Client: The site I'm interested in has a single aromatic residue, a tryptophan in a loop. The target is a lipocalin-like domain-containing protein from Flavobacteriaceae: MKKLLYVLVIISLWTASNCSKIPENNDPIIGIWSKEEQNEKNSKLRQEWIFNDAYLGRHHQYQDNQKIVQTDFKWSQEEGVYTLTYPGTEMLNDKVRMQTAIDIEMLEDLQGNLFALRDSLWLCCD

My starting design is a 64-residue minibinder: QFIGPDDPEAKRLFEEFKKRFGEAKKAEPINYNLYLFNFDGFWYLFILDKDGKLKELYRYRPPQ

A model of the two together, with the target as the first chain:
Amino acid sequence: MKKLLYVLVIISLWTASNCSKIPENNDPIIGIWSKEEQNEKNSKLRQEWIFNDAYLGRHHQYQDNQKIVQTDFKWSQEEGVYTLTYPGTEMLNDKVRMQTAIDIEMLEDLQGNLFALRDSLWLCCD
Amino acid sequence: QFIGPDDPEAKRLFEEFKKRFGEAKKAEPINYNLYLFNFDGFWYLFILDKDGKLKELYRYRPPQ
């Protein structure tokens, strides 16, 4: 009985001591980004990336306003390059950089092509 | 709001933009160009390729 009590007390102290503070993630990529395109048949494709503060995200694809893909992704950042991976899917990794110009926030791929625009309230109009 | 580059409205807006090109805010990344242009109560973001072809057009209104 005494030994079991000591073990329970020790376990409680270890669990309390091992509760580490999770660093706050304030990465500027957090938020919603989108890319829109129109193909030669006038069909519209819209893509969304929603980055959260837990290094995870959700990706949507809409064709003519119909959601056709919904998947989760993981993201990480190293030296200003963001890597997006899509576990459980056949989607290839994406690598992007953040850029800002004329009050427009953008993600670019590593070749300098536009990947997505930040979805912001001042850009939200009827 | 996305306006498809082949939409008649986009073609009309692009012609208006070209007439008044100097009024736009602009940025020229490596593989595309950005222009912000105010017209008739809206902000328009024109995204062109390096050959000057319209690829994307967005209509925005400032917050009220």

Consultant: That tryptophan is the target's W122. All structures and binding effects here are computed estimates that only experiments could confirm. Each round is compared with the template, the best design so far.

Client: The first round is L45N. The binder's L45, on strand 3, packs against the target's I104. Which way would predicted binding move, if at all?

Consultant: Sharply downward, and no reliable pose emerges. A polar amide is probably a poor partner for isoleucine, and it may also unsettle the binder's sheet.

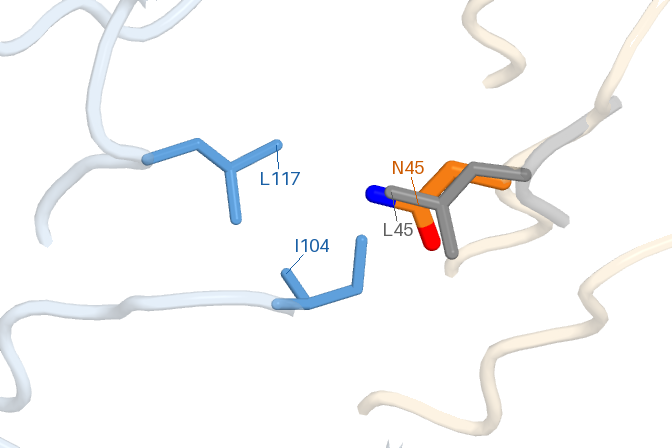
L45N overlaid on the template's pose near I104 and L117, with the old side chain gray, the new one orange and target residues blue. In every panel, a dashed line is a polar contact in that particular model; the text follows the consensus of the predictions, so the two can differ.

Client: Next come K26I and Y58W. K26 grazes the target's I102. Y58, on strand 4, hydrogen-bonds to the backbone of the target's E36 and packs against E36 and L117. Stronger or weaker?

Consultant: Much weaker, by prediction, with no dependable placement. Tryptophan is bulkier and lacks tyrosine's hydroxyl, which could explain it, but K26I may share the blame.

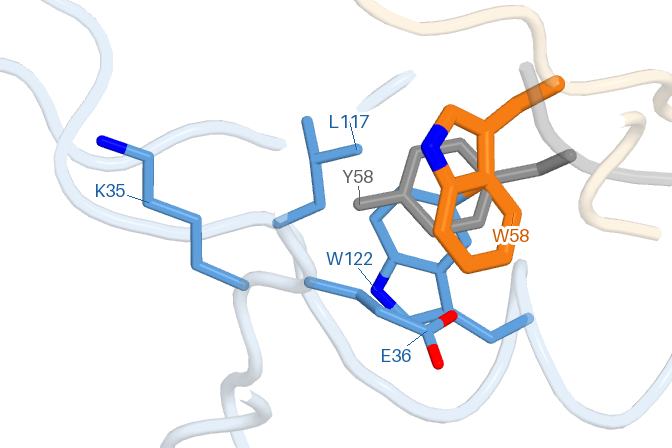
Y58W beside the target's K35, E36, L117 and W122.

Client: Take N31T with Y32W, both in a binder loop. N31 hydrogen-bonds to the target's Q111 backbone and N113, and rests against G112 and N113. Y32 packs against M106, E108 and L114 and hydrogen-bonds to E108. Should this pair be avoided?

Consultant: Yes, predicted binding drops steeply, and the pose becomes uncertain. Both hydrogen-bonding side chains change at once, so this round can't separate their effects.

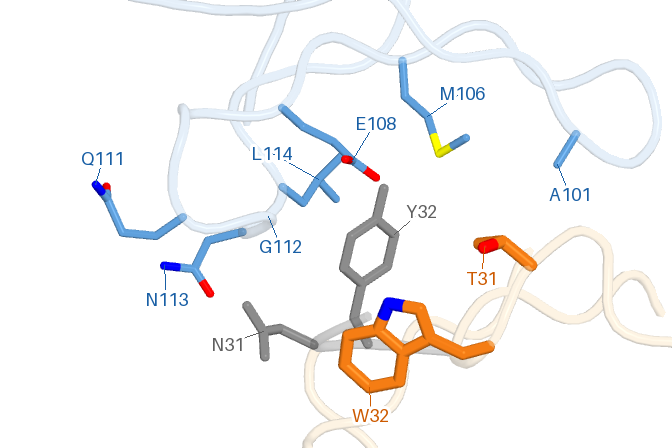
N31T and Y32W overlaid on the template's pose near M106, E108, Q111 and N113.

Client: Now L34I and E56Q. L34, on strand 2, touches the target's M106, and E56, on strand 4, forms a salt bridge with its K35. Is binding increased, decreased or unchanged?

Consultant: Decreased, in the prediction. I34 packs against I102 instead, and the binder's A27 loses that contact. Neutral Q56 only brushes K35, E36 and L114. The lost charge pair or the shifted packing could be responsible.

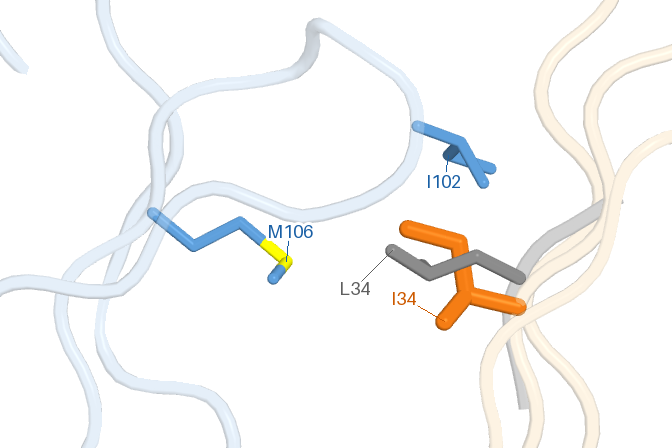
L34I with the target's I102 and M106.

Client: K25, on strand 1, lies against the target's I102, and L45 against I104. Is K25R with L45I predicted to improve on the template?

Consultant: No, it's a long step backward. Yet R25 keeps I102 and adds a salt bridge to the target's D103, I45 keeps I104, and the binder's L34 reaches I104 too. The contacts don't explain the decline.

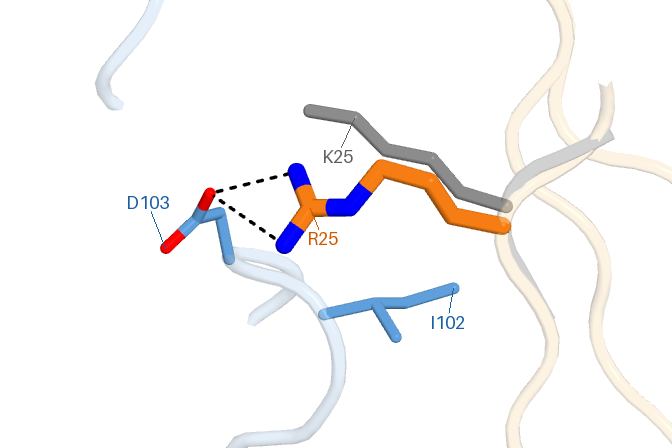
K25R with the target's I102 and D103.

Client: Suppose L45I comes with R59M instead. L45 meets I104, while R59, on strand 4, has no lasting target contact. Where does binding go?

Consultant: Far downward, as modelled. I45 still meets I104, M59 makes no stable contact, and the binder's P63 leaves W122. L45I is common to this round and the previous one, so branching near the backbone may be unwelcome there, though neither round isolates it.

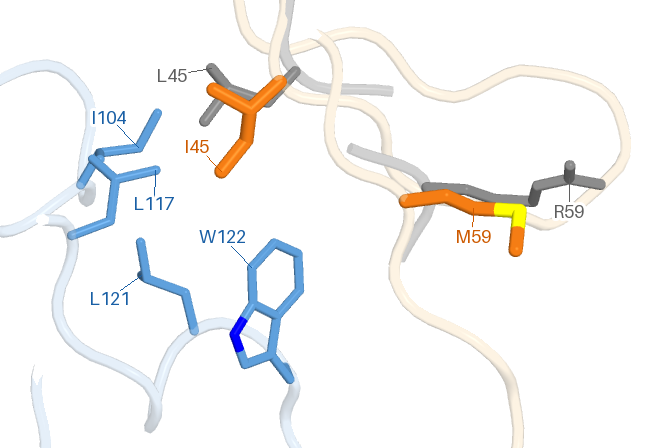
L45I and R59M with the target's I104, L117, L121 and W122.

Client: What about Y32W alone, replacing the tyrosine that packs against M106 and L114 and hydrogen-bonds to E108? Stronger or weaker?

Consultant: Predicted binding is far weaker, with no trustworthy pose. This edit is therefore damaging even without N31T. The spot probably needs tyrosine's size and a hydroxyl within reach of E108.

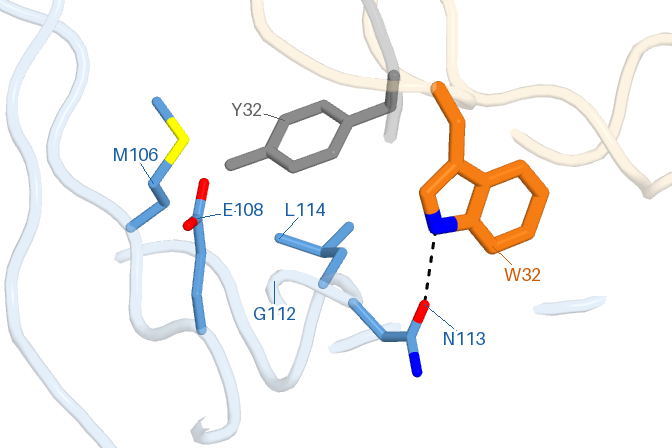
Y32W among the target's M106, E108, G112, N113 and L114.

Client: N31Y replaces the asparagine that hydrogen-bonds to the target's Q111 and N113. Should I avoid it?

Consultant: Yes, expected binding falls heavily, and the binder finds no convincing position. A compact amide likely fits the target loop around G112 in a way a large ring can't.

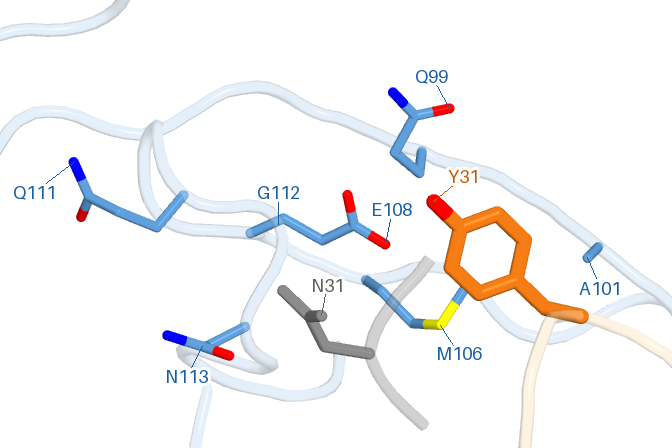
N31Y overlaid on the template's pose near Q111, G112 and N113.

Client: D6, in the binder's opening loop, only skims the target's Q38 and N42. How would you classify the effect of D6Y on binding?

Consultant: Increased, by prediction, so D6Y enters the template. Y6 packs against the target's Q38, N39 and E40, and its backbone hydrogen-bonds to Q38. The binder's W43 also gains contact with L123. The ring probably covers more surface, and removing a negative charge near E40 may help.

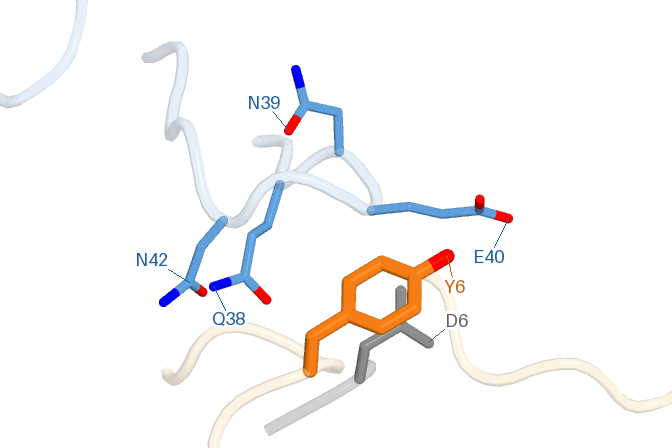
D6Y with the target's Q38, N39, E40 and N42.

Client: Then Y6V with D7I. Y6 lies along Q38 to E40, while D7 hydrogen-bonds to Q38 and forms a salt bridge with the target's K44. Is that an improvement?

Consultant: No, a major predicted setback, without a credible pose. Valine offers less surface, and isoleucine's side chain can form neither of D7's polar bonds. Either loss could matter.

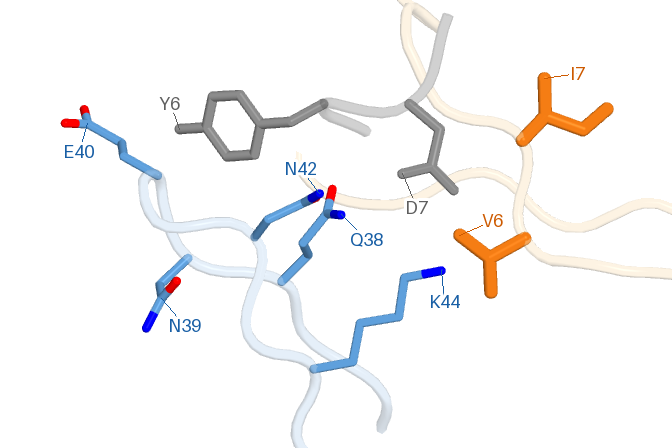
Y6V and D7I overlaid on the template's pose near Q38, N39, E40 and K44.

Client: Consider G4T and L34F. G4, in the opening loop, hardly reaches the target's Q38 and K44, and L34 sits against M106. In what direction would binding move?

Consultant: Steeply downward in the prediction, and the placement is unreliable. Threonine may restrict a bend that glycine allows, or phenylalanine may crowd M106.

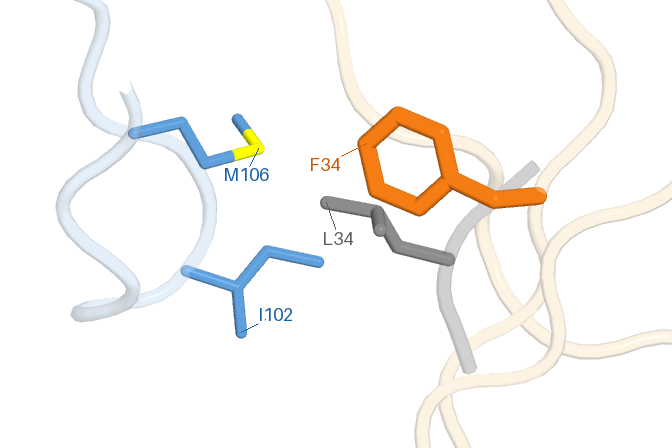
L34F with the target's I102 and M106.

Client: F2, in that same loop, packs against the target's E36, E37, Q38 and K44. Does F2R come out stronger or weaker?

Consultant: Much weaker, as computed. R2 retains only E36, Y6 loses its hydrogen bond to Q38, and D7 loses its bonds to Q38 and K44. Arginine might seem suited to nearby glutamates, but the ring apparently holds the whole loop in place.

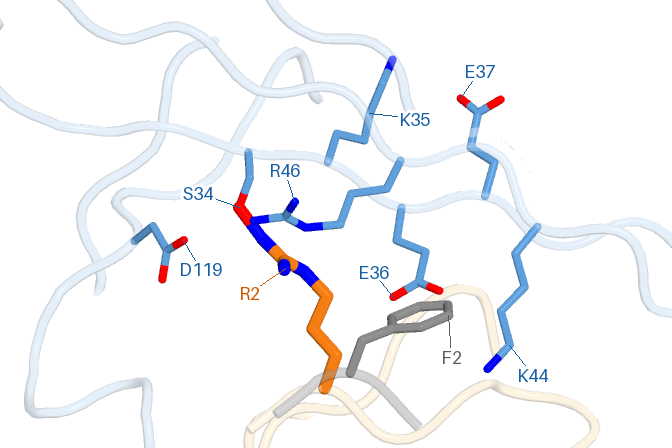
F2R with the target's K35, E36, E37 and K44.

Client: Next, P29S with Y60F. The loop residue P29 grazes the target's E108, and Y60, on strand 4, packs against I104, W122 and L123. Are these edits to avoid?

Consultant: As a pair, yes: predicted binding drops sharply. S29 gains a hydrogen bond to E108, and N31 one to the G112 backbone. But F60 loses I104, and packing disappears between the binder's N31, Y32 and W43 and the target's N113, E108 and L123, respectively. The new bonds seemingly can't offset that.

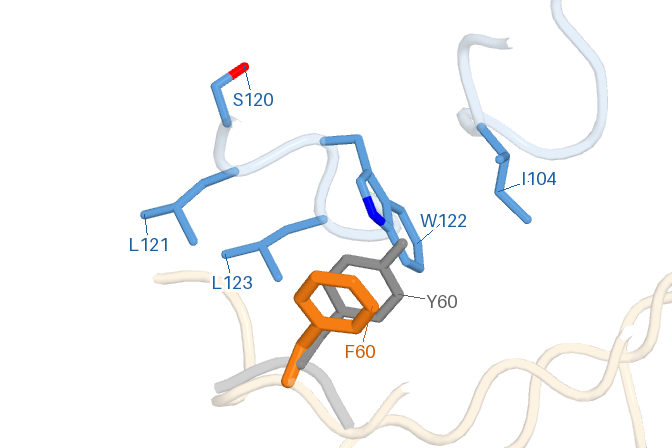
Y60F with the target's I104, W122 and L123.

Client: P5 rests on the target's Q38, and P29 lightly touches E108. With P5A and P29A, is binding increased, decreased or unchanged?

Consultant: The prediction is a decrease. A5 makes a backbone hydrogen bond to Q38, A29 still skims E108, and the binder's I30 meets G112. However, W43 loses its packing with L123, and E56 with K35. Removing the prolines may loosen the loops, though I can't single out either.

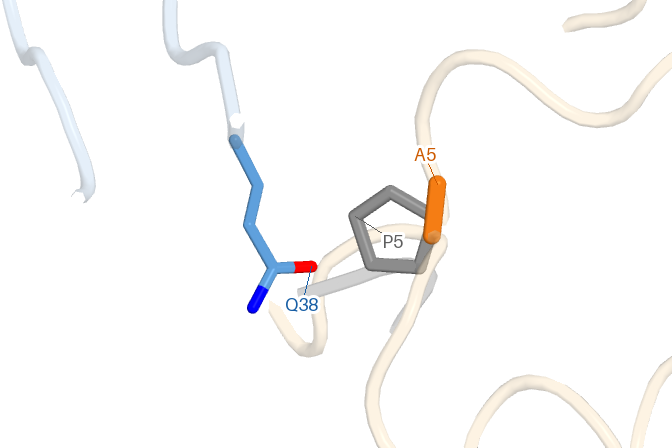
P5A beside the target's Q38.

Client: Now two loop edits, I30K and R61P. I30 has no consistent target contact, and R61 shares a backbone-to-backbone hydrogen bond with the target's L121. Does this variant improve on the template?

Consultant: Yes, it's a predicted improvement, and both edits are carried forward. P61 gives up that bond but packs against W122, K30 brushes Q111, and N31 gains a hydrogen bond to the G112 backbone. Proline's ring often sits well against tryptophan, although the credit can't be divided.

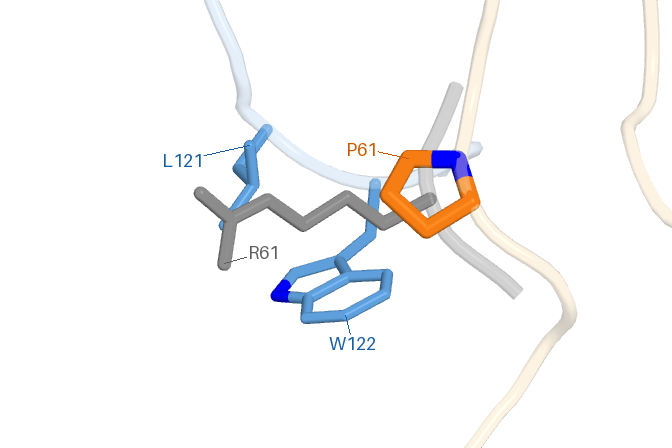
R61P with the target's L121 and W122.

Client: K26, on strand 1, makes only glancing contact with the target's I102. Which way would K26M move binding, if at all?

Consultant: Predicted binding stays about level, so the template keeps K26. M26 also just grazes I102, suggesting that this side chain adds little to the interface.

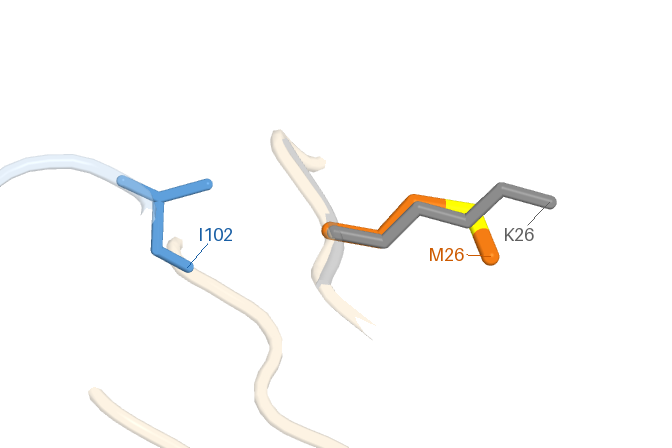
K26M beside the target's I102.

Client: Which design is best overall?

Consultant: The one carrying D6Y, I30K and R61P. Its interface is confidently modelled, and its predicted binding is far better than the starting design's: QFIGPYDPEAKRLFEEFKKRFGEAKKAEPKNYNLYLFNFDGFWYLFILDKDGKLKELYRYPPPQ

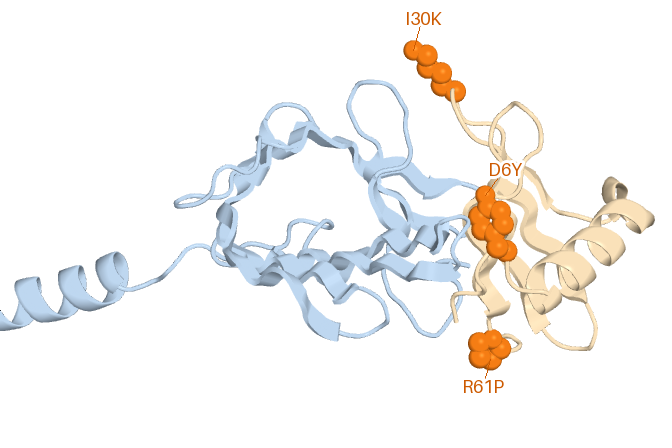
The final complex, with the target pale blue, the binder pale orange and side chains that differ from the start as orange spheres.

Client: So what does this target want from a binder?

Consultant: Along the target's E36 to K44, the predictions favor aromatic rings at binder positions 2 and 6, with D7 pairing with Q38 and K44. Around the target's M106 to L114, they favor a compact amide at 31 and tyrosine at 32. Between these regions, the binder's sheet offers nonpolar side chains: L45 for I104, L34 for M106 and I47 for L114.

The best design also keeps E56 against the target's K35, Y58 against E36 and L117, and Y60 and P61 against W122, though edits there were only tested in pairs. The predictions argue against arginine at 2, larger rings at 31 or 32, asparagine at 45 and, less certainly, isoleucine there. They also caution against trading established packing for an extra hydrogen bond.